Scientist: What is the target, and where does the binder sit?

Colleague: It is a deazaflavin-dependent oxidoreductase of the nitroreductase family, from Acidimicrobiia. The site spans helices, strands and loops, mixing hydrophobic patches with basic side chains. All structures and binding changes here are computed from modelled interfaces, not measured.

Scientist: The target sequence is: MGAFDFKAKPKGFFKWLLHVPTWLYRARLGFAFSKRFLMIEHRGRRSGNLYRTVLEVAGRNPEANEWIVTSGTGPNADWYRNIAAGGVDGVWIGSKRHHANVRFLDPTEAAGVMRRYEQEHPKTAAKLMESMGVSHDGTDEGRIEMMTKIPMVAIAIT

The starting binder, with 64 residues and three helices, is: DEEREIIERLFFVAIVLAKFLGSDELAALLAFLHQRSQDNGFTPEEVAERISELFEEYEESARQ

Modelled complex:
């Protein structure tokens, strides 16, 4: 079976991808993300290099055209600090690139978004919280405290 | 650098594949793994292996 047999041997397929030239990845594949995922473009604070990060949409504020994402590794994550310093260069939702501003949620607002996410995706939420090493006791105060550790950002399309 | 670009593309492809398989759960776990890889400085080889493990776990779970 050749280098393209990702279903039978997924480890081999992803290892093969390590060797594929970068220009082969330039095809637009964003149509598969739907509205559940987006990709931000952000700049390193010292290098100025462009970085791309795919993030799950944890919630929406449609009135402000906001797409809310979570820093699951916390407030010191590189992408989180990059956008705190310089915003996003762009955001891909579906196959379209947009300009956007960023708004950092306080933990109380983030807890509300997380509560709805847990209601809508209880199995995924449980697995993500386990992977992120966070939990709450089911109280509003407990969820607010948890969200200080995994803060949220609203990507406001302009 | 080149390693970071390779990792970004591995996650892009992996998440697209998870969506084609119809698993938002796998896609969400992959997106979180992407955040972890960026903050922990995983090599492209480590990323490829961890992505593969998530796909294997998904396939095993789907057979239940």
């Amino acid at each position: 079976m050749g280098a393209f047999d990702f279903k039978a041997k997924p480890k081999g397929f992803f290892k093969w991808l390590l060797h594929v030239p970068t220009w082969l990845y330039r095809a637009r594949l964003g149509f598969a993300f739907s509205k559940r995922f987006l990709m931000i473009e952000h700049r390193g604070r010292r290098s100025g290099n462009l970085y791309r990060t795919v993030l799950e949409v944890a919630g929406r504020n449609p009135e402000a055209n906001e797409w809310i994402v979570t820093s699951g590794t916390g407030p010191n994550a590189d992408w989180y600090r990059n956008i705190a310093a310089g915003g996003v260069d762009g955001v891909w939702i579906g196959s379209k690139r947009h300009h956007a501003n960023v708004r950092f949620l306080d933990p109380t607002e983030a807890a509300g978004v997380m509560r709805r996410y847990e209601q809508e995706h209880p199995k995924t939420a449980a697995k993500l919280m386990e992977s992120m090493g966070v939990s709450h006791d089911g109280t509003d105060e407990g969820r607010i405290e948890m969200m200080t550790k995994i803060p949220m950002v609203a990507i406001a399309i302009t | 650098d080149e390693e970071r670009e390779i990792i970004e593309r591995l996650f892009f492809v992996a998440i697209v594949l998870a969506k084609f398989l119809g698993s938002d759960e796998l896609a969400a776990l992959l997106a979180f793994l992407h955040q972890r890889s960026q903050d922990n400085g995983f090599t492209p080889e480590e990323v490829a292996e961890r992505i593969s493990e998530l796909f294997e776990e998904y396939e095993e779970s789907a057979r239940q």

What happens with the binder mutations F20→Y, A27→E and E49→Q?

Colleague: F20 rests on target F31, A27 on target F37, and E49 forms a salt bridge with target K11. This candidate is predicted to diminish binding greatly, with no reliable pose. Placing a charge against target F37 may be costly, but the three effects cannot be separated.

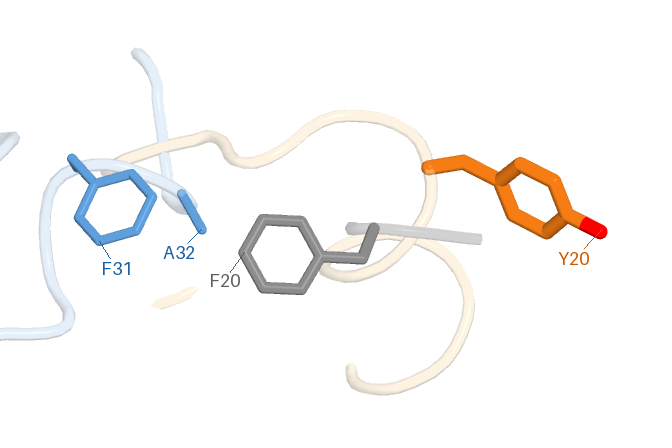
F20→Y is overlaid on the earlier pose near target F31 and A32, with the old side chain gray, the new one orange and target residues blue. These views use one predicted model apiece and draw its polar contacts as dashes; the text goes by what most predictions agree on, which may be fewer bonds.

Scientist: And V13→T alone?

Colleague: V13, in the first helix, touches target L17 and Y25. The mutation is expected to enhance affinity, making this the incumbent, the design to build on. Threonine meets target L17 and V20. It keeps valine's branched shape and adds a hydroxyl, though the contacts don't clearly explain the gain.

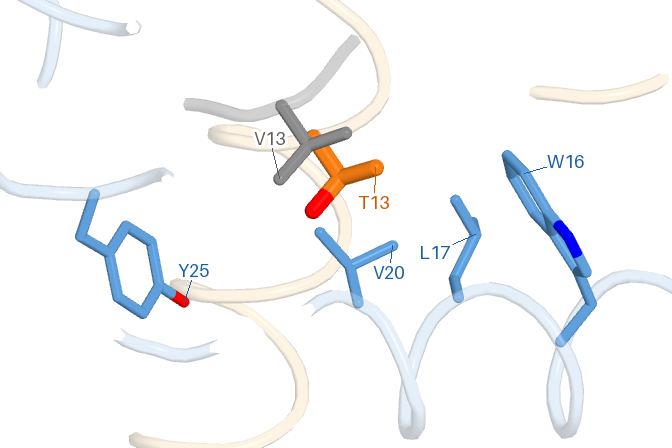
V13→T is shown with target W16, L17, V20 and Y25.

Scientist: What about H34→N, in the second helix?

Colleague: H34 lies against target T53. The change is expected to hurt badly, and no convincing complex emerges. Asparagine may be too short and polar to cover that strand.

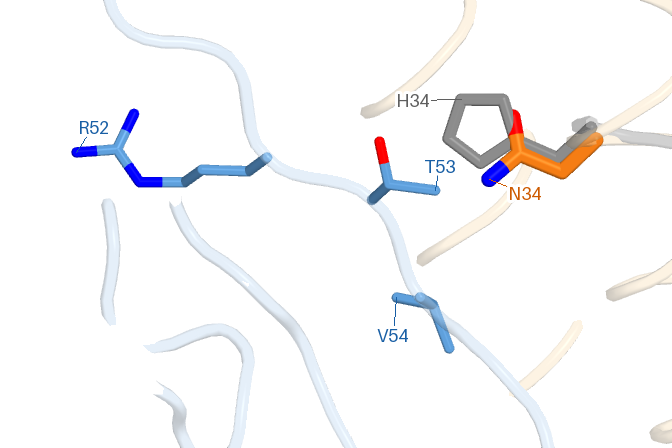
H34→N appears beside target R52, T53 and V54.

Scientist: How do F12→H and S52→L fare?

Colleague: F12 contacts target Y25, L29 and F33, while S52 grazes target F13. The candidate is inferior by the score. H12 meets target Y25, M39 and R52, and L52 reaches target F6 and F13. A polar ring may suit the hydrophobic patch poorly, though neither mutation is isolated.

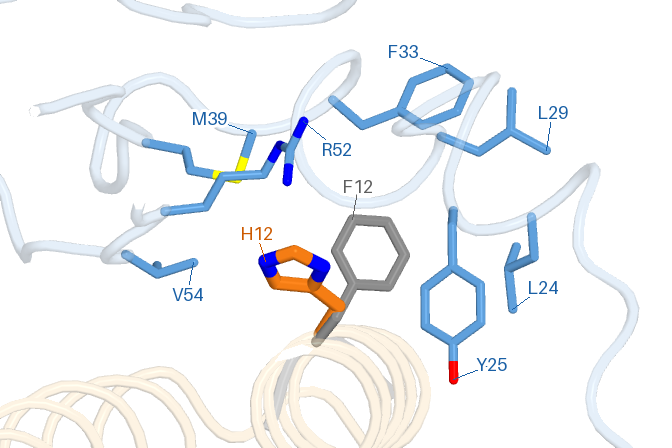
F12→H is shown among target Y25, L29, F33, M39 and R52.

Scientist: And I15→V with A28→R?

Colleague: I15 sits on target F33 and V54; A28 lightly brushes target F37, E56, T124 and L128. The pair is expected to reduce affinity sharply, leaving no trustworthy pose. Arginine could crowd that enclosed space, while valine shortens a hydrophobic contact.

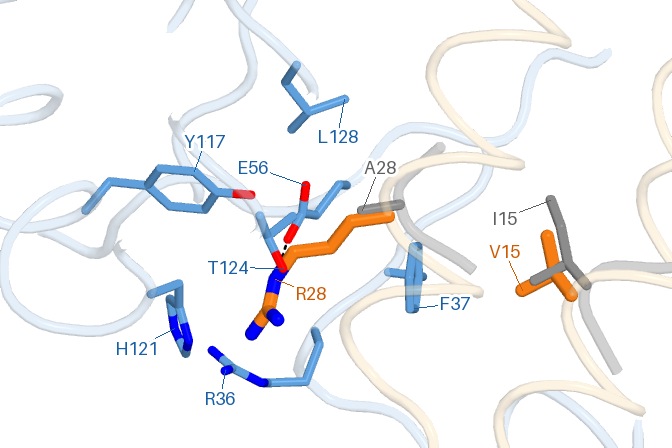
A28→R and I15→V appear with target F37, E56, T124 and L128.

Scientist: What do F20→K and H34→F do?

Colleague: In the incumbent, F20 has no persistent partner and H34 touches target T53. Together they are predicted to diminish binding. K20 stays unengaged and F34 adds target V54, but contacts with target F33 and R36 vanish, as does binder Q35's hydrogen bond to target T70. The bulkier ring may shift the binder.

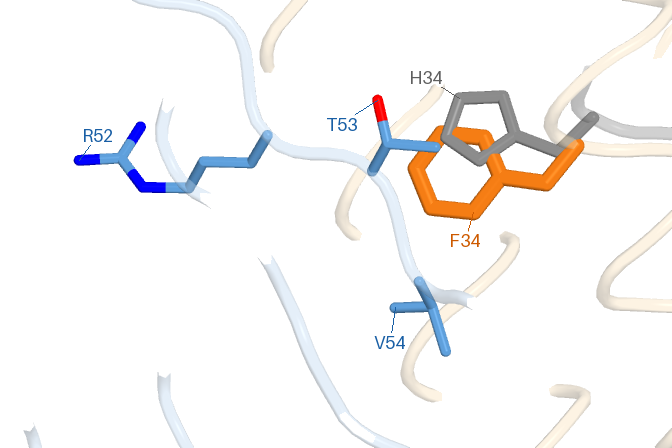
H34→F is drawn against target R52, T53 and V54.

Scientist: Suppose the mutation is A31→W.

Colleague: A31, in the second helix, faces target F37. This is expected to hurt severely, and the binder finds no dependable placement. There is probably no room for tryptophan.

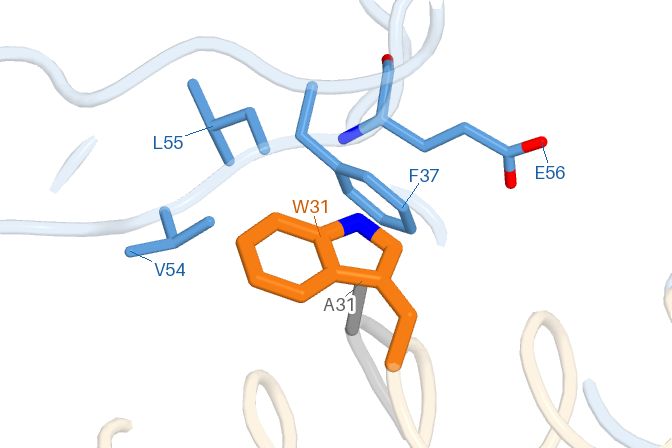
A31→W is shown near target F37, V54, L55 and E56.

Scientist: How about F12→I with A48→E?

Colleague: F12 lies on target Y25, L29 and F33, and A48, in the third helix, on target F14. The pair is predicted to boost binding and joins the incumbent. I12 only skims its hydrophobic patch, while E48 hydrogen-bonds to the backbone of target G12, F13 and F14. Carboxylates suit the exposed amides at a helix's start, which may contribute, although neither mutation earns sole credit.

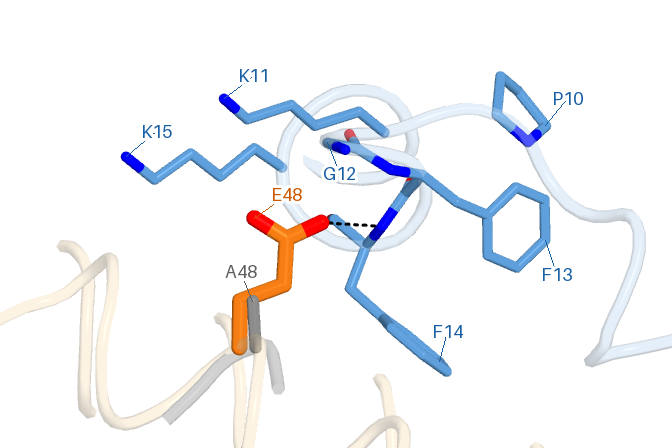
A48→E appears with target G12, F13, F14 and K15.

Scientist: And E5→R, R9→D and H34→M together?

Colleague: E5 has no regular contact, R9 hydrogen-bonds to target L18's backbone, and H34 touches target T53 and now bonds to target V54's backbone. The candidate is superior by the score, and all three carry forward. D9 forms a salt bridge with target R52, although R5 brings a like charge near it. M34 covers target T53 and V54, perhaps fitting more flexibly than phenylalanine. Their individual shares are unknown.

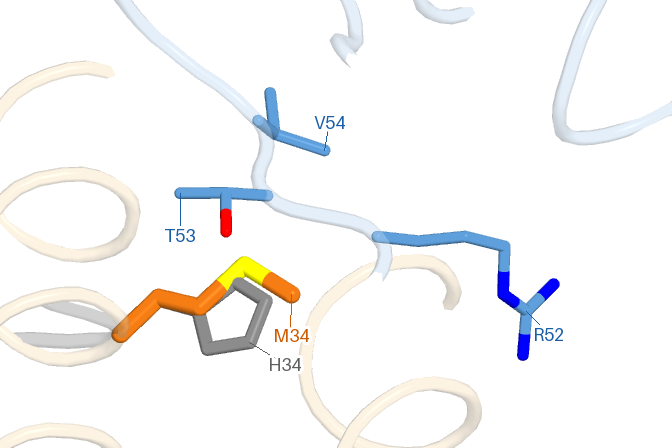
H34→M is shown alongside target R52, T53 and V54.

Scientist: What comes of Q35→H and E48→W?

Colleague: Q35 touches target L55 and hydrogen-bonds to target W79 and G72's backbone. E48 now leans on target K15. The candidate is far inferior by the score, with no credible pose. Histidine may fail to reproduce glutamine's bonding geometry, and tryptophan puts bulk where a compatible charge sits.

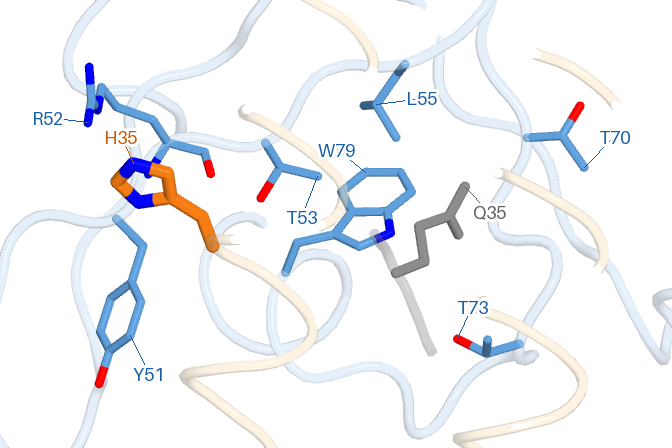
Q35→H is overlaid on the earlier pose near target L55, T70, T73 and W79.

Scientist: What about L17→P, L29→M and E56→I?

Colleague: Binder L17 contacts target F6, binder L29 contacts target K127, and binder E56 grazes target K11. The trio is predicted to diminish binding drastically, and no reliable complex appears. Proline disrupting the first helix is the likeliest cause.

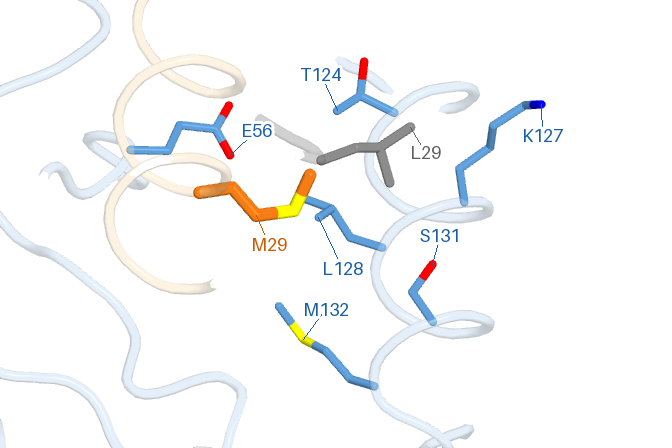
L29→M is laid onto the earlier pose beside target K127, L128 and S131.

Scientist: And V16→G?

Colleague: V16 rests against target A32. The mutation is expected to reduce affinity greatly, leaving the placement uncertain. Glycine removes the contacting side chain and probably loosens the first helix.

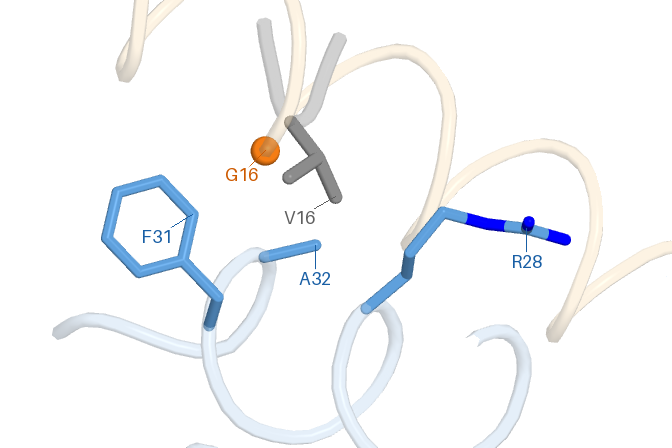
V16→G is superimposed on the earlier pose near target R28, F31 and A32.

Scientist: How does A28→M compare with the incumbent?

Colleague: A28 nestles against target F37 and L128. The change is expected to hurt. Methionine additionally reaches target E56, T124 and K127, but binder D24 and E25 lose packing, and Q35 loses its bond to target G72. The extra bulk seems to pry neighbouring contacts apart.

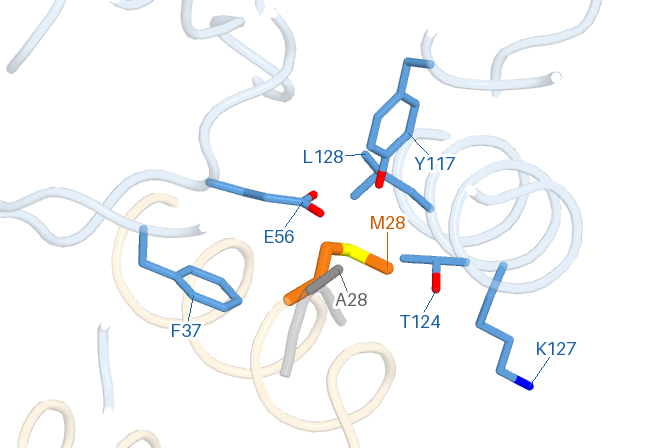
A28→M is shown among target F37, E56, T124, K127 and L128.

Scientist: And L29→M with S52→N and S61→E?

Colleague: Binder L29 touches target K127, S52 skims target F14, and S61 has no consistent partner. The candidate is about level by the score, so the incumbent stays. M29 adds target L128 and E61 pairs with target K127, but lost contacts with target K15, A32 and L50 may offset that.

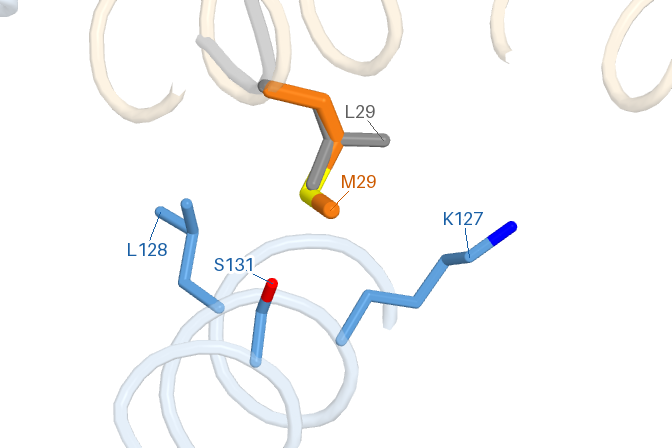
L29→M appears with target K127, L128 and S131.

Scientist: What does E25→S do?

Colleague: E25, early in the second helix, touches target T124 and forms a salt bridge with target K127. Serine is predicted to diminish binding steeply, with no dependable pose. It lacks both reach and charge, suggesting that this pairing is an anchor.

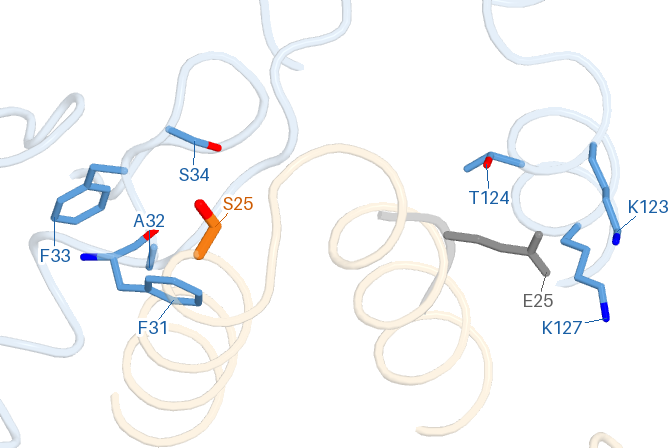
E25→S is overlaid on the earlier pose near target K123, T124 and K127.

Scientist: How about D1→S and S61→E?

Colleague: Both lie near the binder's ends, without lasting target contacts. Predicted affinity is essentially unchanged, and neither is kept. E61 again bridges to target K127, perhaps adding little because binder E25 already pairs with it.

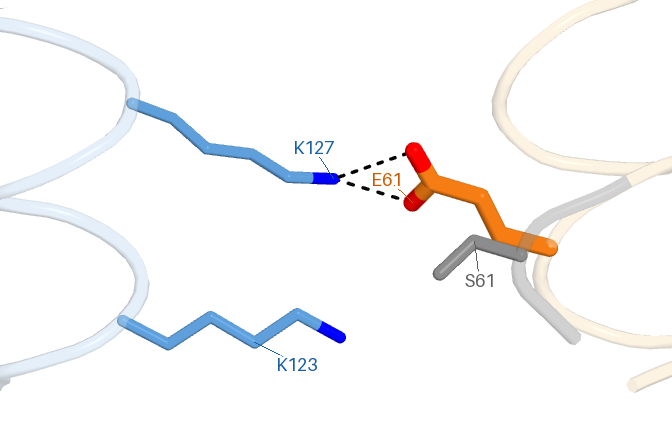
S61→E is drawn with target K123 and K127.

Scientist: And D24→K, D39→G and Y58→V?

Colleague: D24 forms a salt bridge with target R36. D39 hydrogen-bonds to target T73 and D78's backbone, despite that aspartate's like charge, while Y58 has no stable partner. The candidate is expected to hurt greatly and yields no convincing pose. Lysine may repel target R36, glycine forfeits side-chain bonds, and valine could weaken the fold.

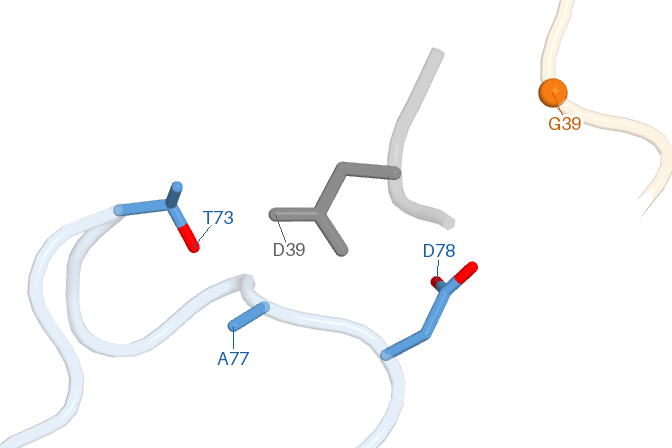
D39→G is laid onto the earlier pose beside target T73, A77 and D78.

Scientist: Which design comes out best overall?

Colleague: The one carrying E5→R, R9→D, F12→I, V13→T, H34→M and A48→E. It is far superior to the start by the score, with a confidently predicted interface. Its sequence is: DEERRIIEDLFITAIVLAKFLGSDELAALLAFLMQRSQDNGFTPEEVEERISELFEEYEESARQ

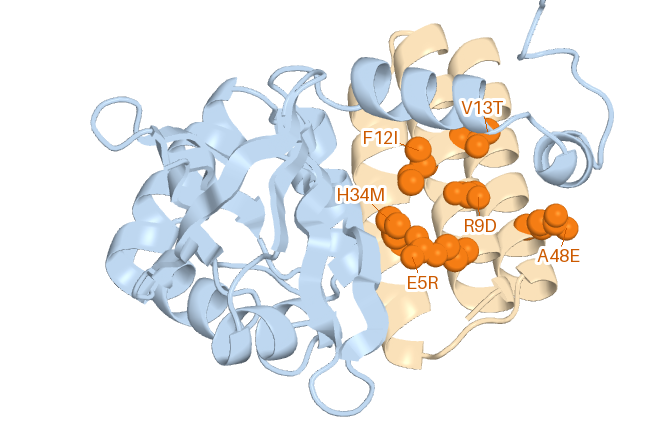
The final complex shows the target in pale blue, the binder in pale orange and the changed side chains as orange spheres.

Scientist: So what does this target want from a binder?

Colleague: The predictions favor a close hydrophobic fit bordered by acidic groups. In the first helix, I12, I15, V16 and L17 supply nonpolar contacts, threonine is preferred to valine at 13, and E8 and D9 pair with target R52.

In the second helix, they favor D24 and E25 opposite target R36 and K127, small side chains at 28 and 31, and probably flexible methionine at 34. F32 covers target S131 and M132, while Q35, Q38 and D39 provide hydrogen bonds. From the third helix, E48 meets target K15, and I51 and F55 cover target F14.

The predictions argue against bulk at 28 or 31, glycine at 16, serine at 25, asparagine at 34 and, less directly, proline at 17. Added contacts are not expected to help when they displace existing ones.